# Reviewing a minibinder against acyl carrier protein from Leeia

The binder covers a largely helical face of acyl carrier protein from Leeia. A hydrophobic strip of isoleucine, valine, alanine and proline crosses this face, with acidic side chains along one side and lysines at its edges. The binder has 77 residues and meets the surface with three helices.

Target sequence: MTDQTILDHIKQILSENFEIEPERVHAGANLFTEFDLDSIDAVELAIGLQKLTGRRIQPQDFKEVRTVGDVIAAVQQLLAA

Starting binder sequence: SNPSNEDDARVEAEIKRLFRLLIALERRLDEAKDPGEKEDIRREIARVRRRLRALAKRLGRGARDKVLDLAAEVMSQ

This is the structural model for those sequences.
Amino acid sequence: MTDQTILDHIKQILSENFEIEPERVHAGANLFTEFDLDSIDAVELAIGLQKLTGRRIQPQDFKEVRTVGDVIAAVQQLLAA
Amino acid sequence: SNPSNEDDARVEAEIKRLFRLLIALERRLDEAKDPGEKEDIRREIARVRRRLRALAKRLGRGARDKVLDLAAEVMSQ
């Protein structure tokens, strides 16, 4: 799965669940300081990514994640395993 | 004191119950074909999210890590 495909899915999740305009979503965007996401939002993002990848993604995996790019890298790492 | 600890345990149990409900609602949303049913499910998801946030605020300091731990327990089934 390409980085762009993952980004598109992240945009969809953020738009549908958090009312964040897709044009604001880019690799450098900080999930917590720019979009004001909290721990509940992080869990919902993980649920959406688990559905996308078919892989088990634990919400604790987000403890080190800060940006959209960090999420993309984490998803690619899970897919490559 | 001890009542605070009992309240925390009750809050944590409810958070786990709501995460289970959230996962089930997301699954029903994917399976639903009727637009009206989809909208009803989205409304329920929004209600569950609001309640989860209210409960997380009651946990106070360390809520972020605790919420993530509770979710991980539910999602690891």
């Amino acid at each position: 799965m390409t980085d762009q495909t993952i980004l598109d899915h992240i945009k969809q999740i953020l738009s549908e669940n958090f009312e964040i305009e897709p044009e604001r979503v880019h690799a450098g965007a900080n999930l917590f300081t720019e979009f004001d996401l909290d721990s509940i939002d992080a869990v919902e993002l993980a649920i959406g990514l688990q559905k996308l990848t078919g892989r088990r993604i634990q919400p604790q995996d987000f403890k080190e994640v800060r940006t959209v790019g960090d999420v993309i890298a984490a998803v690619q790492q899970l897919l490559a395993a | 004191s001890n009542p605070s600890n009992e309240d925390d345990a009750r809050v944590e149990a409810e958070i786990k119950r709501l995460f289970r409900l959230l996962i089930a609602l997301e699954r029903r949303l994917d399976e639903a074909k009727d637009p009206g049913e989809k909208e009803d499910i989205r409304r329920e998801i929004a209600r569950v999210r609001r309640r989860l946030r209210a409960l997380a605020k009651r946990l106070g300091r360390g809520a972020r890590d605790k919420v993530l731990d509770l979710a991980a327990e539910v999602m690891s089934q």

All structures and effects described here come from computation, not from experiment. Each variant is built on the baseline, the best design up to that point, and compared with it. Mutations are always in the binder.

## Asp65Gly

Asp65, in the binder's third helix, rests against the target's Lys63. The change to glycine is predicted to leave affinity about the same. Gly65 only grazes the lysine, which suggests that the original contact contributes little. The starting design remains the baseline.

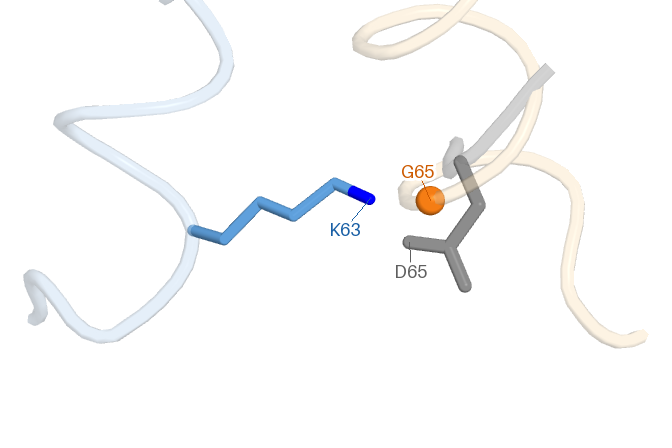
Asp65Gly beside target Lys63, with the old side chain in gray, the new one in orange and target residues in blue. In every panel, a dashed line is a polar contact in that particular model; the text follows the consensus of the predictions, so the two can differ.

## Phe19Leu + Ala71Pro

Phe19 in the first helix covers target Ile40 and Val43, while Ala71 in the third meets Val43 and Pro59. The pair is expected to weaken binding greatly and is dropped. No reliable bound arrangement emerges. Proline probably distorts the helix, and leucine may cover less of the hydrophobic strip, but their effects cannot be separated.

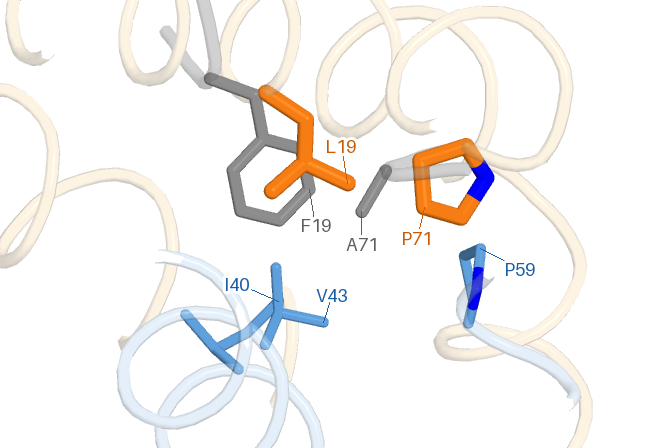
Phe19Leu + Ala71Pro with target Ile40, Val43 and Pro59.

## Phe19Met + Leu68Trp

Phe19 lies over target Ile40 and Val43, and Leu68 sits against target Pro59 and Lys63. With both mutations in place, the modelled binder plausibly binds worse, so neither is kept.

Trp68 additionally reaches target Ala42, Val43 and Phe62, but Met19 makes no lasting contact, and binder Arg64 and Met75 lose hydrogen bonds. The broader reach of tryptophan may not repay those losses, or its bulk may shift the helix.

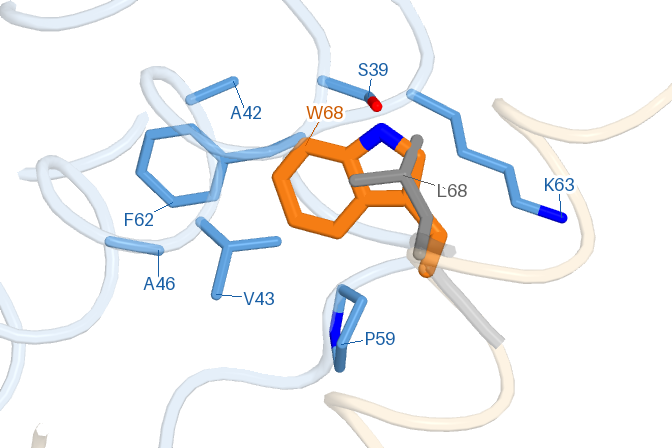
Leu68Trp among target Ala42, Val43, Pro59, Phe62 and Lys63.

## Arg49Phe + Ala71Arg

Arg49, in the second helix, forms salt bridges with target Asp41 and Glu44, touches Phe18 and hydrogen-bonds to the Asn17 backbone. Ala71 faces target Val43 and Pro59. These changes sharply decrease predicted affinity and are discarded. The complex cannot be modelled with confidence. Either mutation could be responsible, since one removes a charge from an acidic patch and the other pushes a large charged group toward a hydrophobic one.

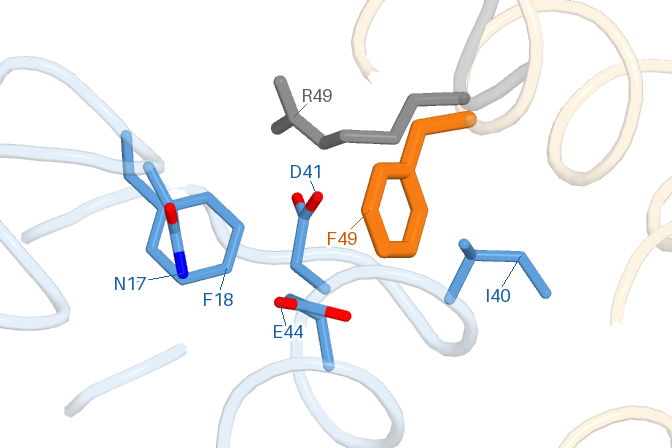
Arg49Phe near target Asn17, Phe18, Asp41 and Glu44.

## Asp30Glu

Asp30, in the first helix, forms a salt bridge with target Lys51. Asp30Glu is expected to leave binding roughly as is, and the baseline stands. The longer glutamate only brushes the lysine, so this peripheral salt bridge is probably worth little.

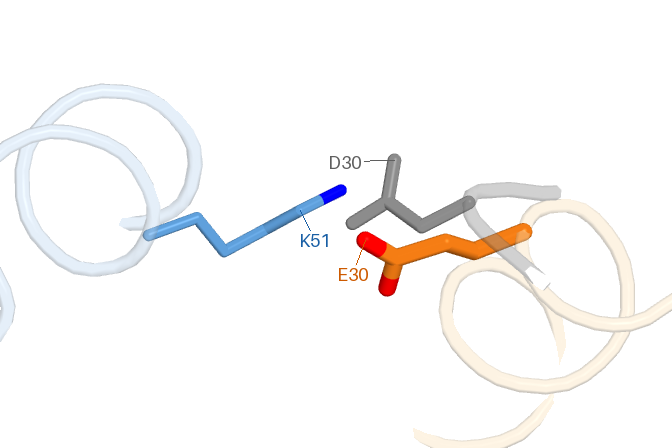
Asp30Glu beside target Lys51.

## Asp30Asn + Arg49Val + Arg64Leu

Asp30 pairs with target Lys51, and Arg49 with Asp41 and Glu44. Arg64, in the third helix, touches target Ser39 and hydrogen-bonds to the Phe62 backbone. With these three mutations, the binder is predicted to bind worse, and they are set aside.

Asn30 and Leu64 still touch Lys51 and Ser39 respectively, but without the salt bridge or hydrogen bond. Val49 hardly reaches Ile40 and Glu44. Losing the polar network of Arg49 is a likely cost, though it is not tested alone.

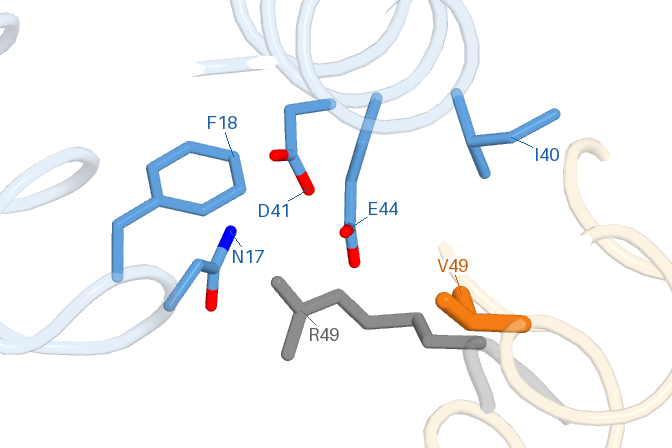
Arg49Val near target Asn17, Ile40, Asp41 and Glu44.

## Leu52Val + Met75Asp

Leu52, in the second helix, contacts target Ile40. Met75, in the third, lies across target Ala46, Ile47 and Pro59. The two changes greatly decrease computed affinity and are not retained. No dependable docking is found. Burying aspartate against nonpolar residues would be costly, and the shorter valine may also loosen the fit at Ile40.

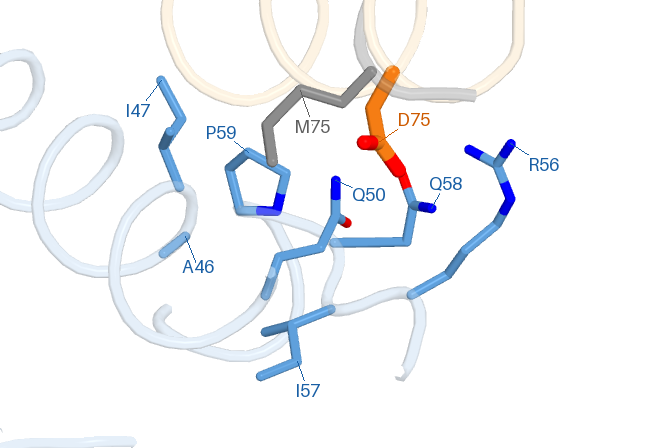
Met75Asp, laid onto the earlier design's pose, near target Ala46, Ile47 and Pro59.

## Gln77Leu

Gln77, the binder's last residue, has no stable contact with the target. Gln77Leu is expected to make little difference to binding, so the baseline is unchanged. Leu77 skims target Arg56, while binder Leu68 loses its contact with Pro59 and Met75 its backbone hydrogen bond to Arg56. The terminus seems to offer leucine little surface to bury.

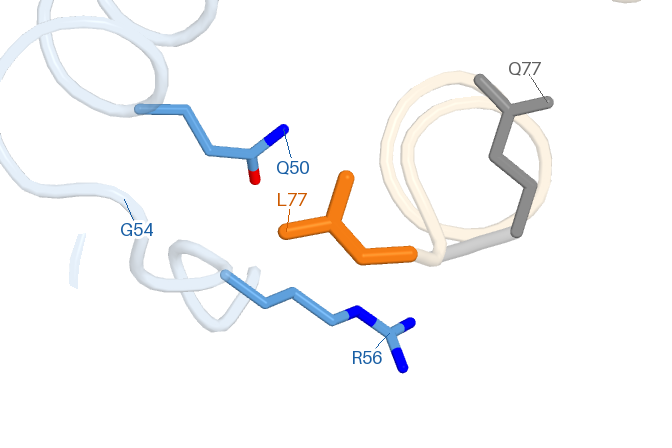
Gln77Leu near target Gln50, Gly54 and Arg56, with the old binder laid onto the new pose.

## Glu26His

Glu26, in the first helix, forms a salt bridge with target Lys51 but also sits close to the negatively charged Glu44. With histidine here, the modelled binder plausibly binds better, and this variant becomes the baseline.

His26 hydrogen-bonds to Glu44. Turning a repulsion into an attraction apparently outweighs losing both the salt bridge and binder Arg64's interactions with Ser39 and Phe62.

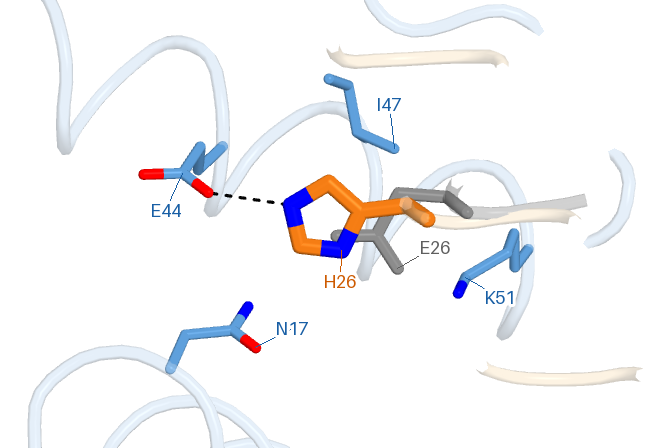
Glu26His with target Glu44, Ile47 and Lys51.

## Arg53Val + Val67Thr + Ala72Phe

Arg53, in the second helix, forms salt bridges with target Asp38 and Asp41. In the third helix, Val67 touches target Ser39 and Ala72 touches Gln60. Together the changes decrease predicted affinity by a wide margin and are dropped.

Val53 loses both salt bridges. Thr67 meets Ser39 and Ile40, and Phe72 reaches Ala46, Ile57, Pro59 and Phe62. The lost charge pairing may dominate, or the ring may crowd the interface despite its new contacts.

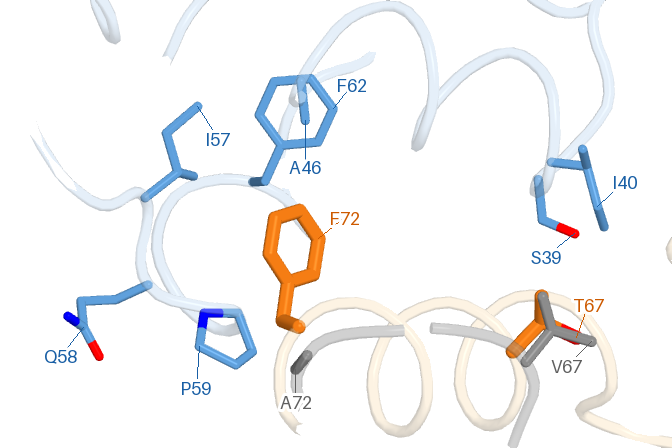
Ala72Phe + Val67Thr with target Ser39, Ile40, Ala46, Ile57, Pro59 and Phe62.

## Leu68Glu + Met75Ser

In this baseline Leu68 lies against target Ser39 and Lys63, and Met75 covers Ala46, Ile47 and Pro59. The combination is expected to weaken binding severely and is discarded. Glu68 makes only glancing contacts, even with the oppositely charged Lys63, and Ser75 merely brushes Arg56. Binder Asp69 also loses its salt bridge to Lys63. Removing two hydrophobic side chains probably leaves the third helix poorly anchored.

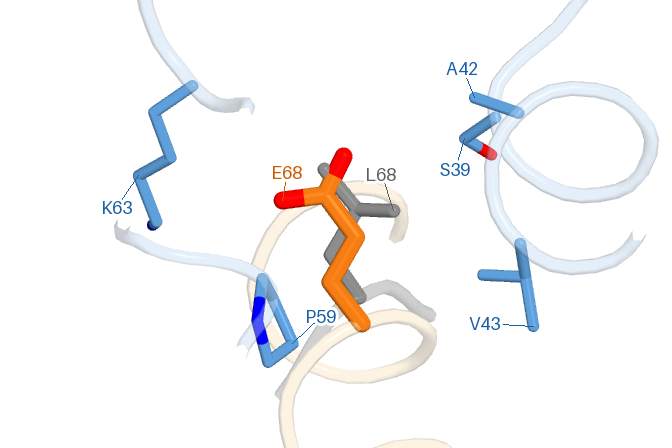
Leu68Glu near target Ser39, Val43, Pro59 and Lys63.

## Arg64Leu + Ala71Ser

Arg64 now only skims target Phe32, Ser39, Phe62 and Lys63, while Ala71 fits against Val43 and Pro59. With this pair, the binder is predicted to bind far worse, and the baseline stands.

Leu64 settles on Ser39, which binder Val67 no longer touches, and Ser71 keeps Val43 but loses Pro59. A hydroxyl may be unwelcome in this nonpolar spot, although the contacts alone do not explain so large a drop.

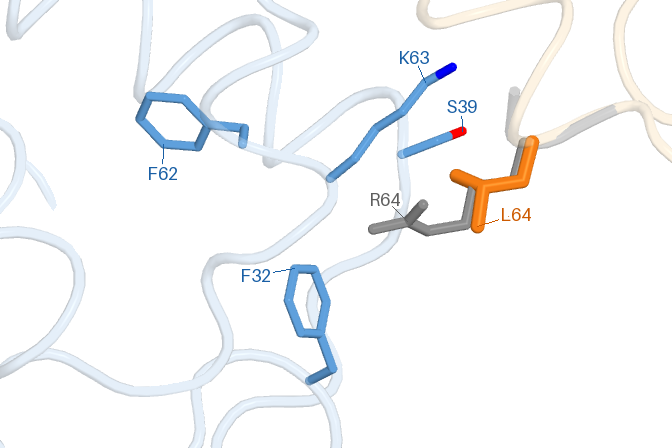
Arg64Leu near target Phe32, Ser39, Phe62 and Lys63.

## Arg53Lys + Ala72Gly

Arg53 pairs with target Asp38 and Asp41, and Ala72 rests on Gln60. These changes increase computed affinity, and both enter the baseline.

Lys53 keeps both salt bridges and also lies against Asp38 and Ile40. Gly72 lightly touches Gln58, Pro59 and Gln60. Binder Arg64 regains Ser39 and hydrogen-bonds to the Phe62 and Lys63 backbone. Lysine may fit better, or glycine may let the helix settle closer; the pairing leaves that open.

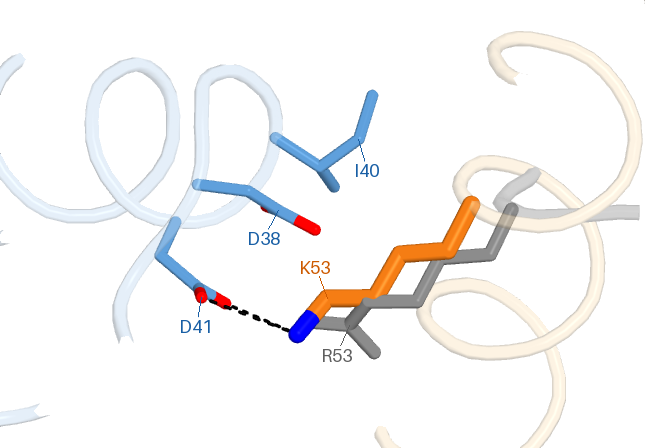
Arg53Lys with target Asp38, Ile40 and Asp41.

## Ala32Ser + Arg64Asp + Met75Phe

Ala32 lies in a loop with no lasting target contact. Arg64 engages target Ser39, Phe62 and Lys63, and Met75 covers Ala46, Ile47 and Pro59. The three mutations are expected to improve binding and are all carried forward.

Ser32 still makes no steady contact. Asp64 gives up the backbone bonds but hydrogen-bonds to Ser39. Phe75 keeps methionine's partners and adds Val43 and Gln50. Fuller coverage of the hydrophobic strip and the new hydrogen bond are both credible contributors, though neither is isolated.

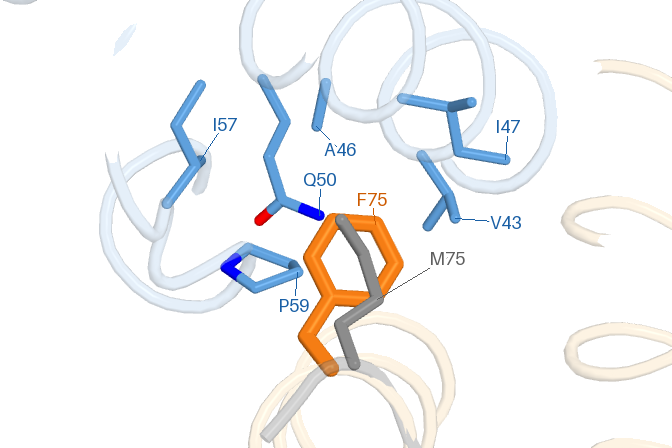
Met75Phe against target Val43, Ala46, Ile47, Gln50 and Pro59.

## Leu68Arg

Leu68 now contacts target Pro59, Phe62 and Lys63. With arginine in its place, the modelled binder plausibly binds worse, so leucine stays.

Arg68 retains only Lys63, a like charge. Binder Asp65 and Asp69 lose their interactions with that lysine, and Ala71 loses Pro59. The position seems to need a nonpolar side chain that lets its neighbors sit properly.

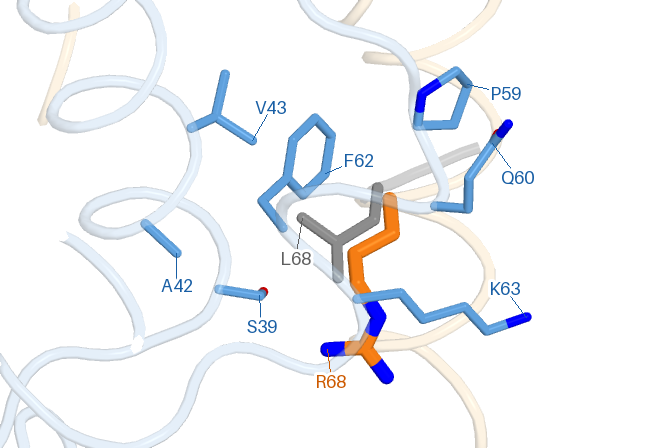
Leu68Arg near target Pro59, Phe62 and Lys63.

## Ile45Val

Ile45, in the second helix, only grazes target Glu44. The change does not appreciably alter predicted affinity and is not adopted. Val45 makes the same faint contact, suggesting a position at the margin of the interface.

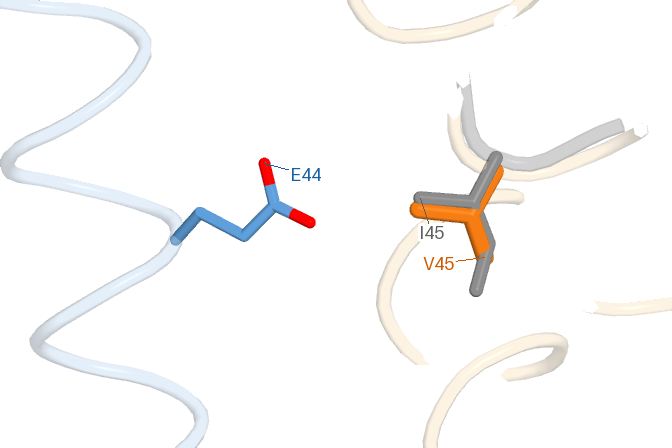
Ile45Val beside target Glu44.

## The final design

The best design carries Glu26His + Ala32Ser + Arg53Lys + Arg64Asp + Ala72Gly + Met75Phe. It is predicted to bind far better than the starting design, and its interface is modelled with confidence.

Final binder sequence: SNPSNEDDARVEAEIKRLFRLLIALHRRLDESKDPGEKEDIRREIARVRRRLKALAKRLGRGADDKVLDLAGEVFSQ

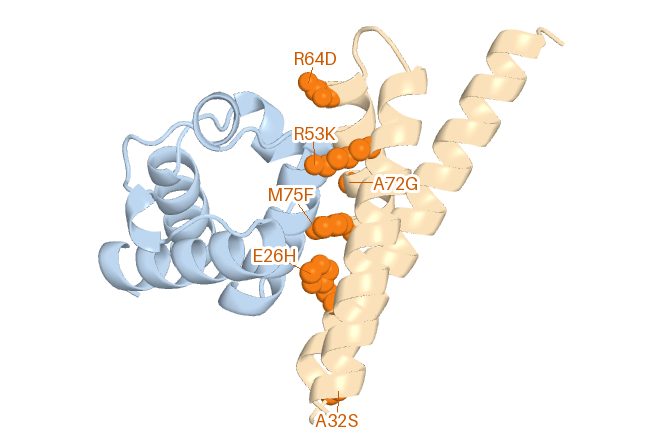
The final complex, with the target in pale blue, the binder in pale orange and side chains that differ from the start as orange spheres.

## What this target wants

The predictions favor close nonpolar cover over target Ile40, Val43, Ala46, Ile47 and Pro59. The binder supplies it with Phe19, Leu52, Leu68, a small Ala71 and an aromatic Phe75. Variants with charged or polar residues at 68, 71 or 75 all fare worse, as does the one with proline at 71, though only Leu68Arg is tested alone.

Facing target Asp38, Asp41 and Glu44, the models favor positive charges at binder positions 49 and 53 and a hydrogen-bonding histidine at 26, the one gain traced to a single mutation. An acid at 26 and hydrophobic residues at 49 or 53 are best avoided.

Aspartate at binder position 64, bonding to target Ser39, and glycine at 72 belong to favored combinations, without individual proof. Binder positions 30, 45, 65 and 77 tolerate the single substitutions tried, with little predicted gain or loss.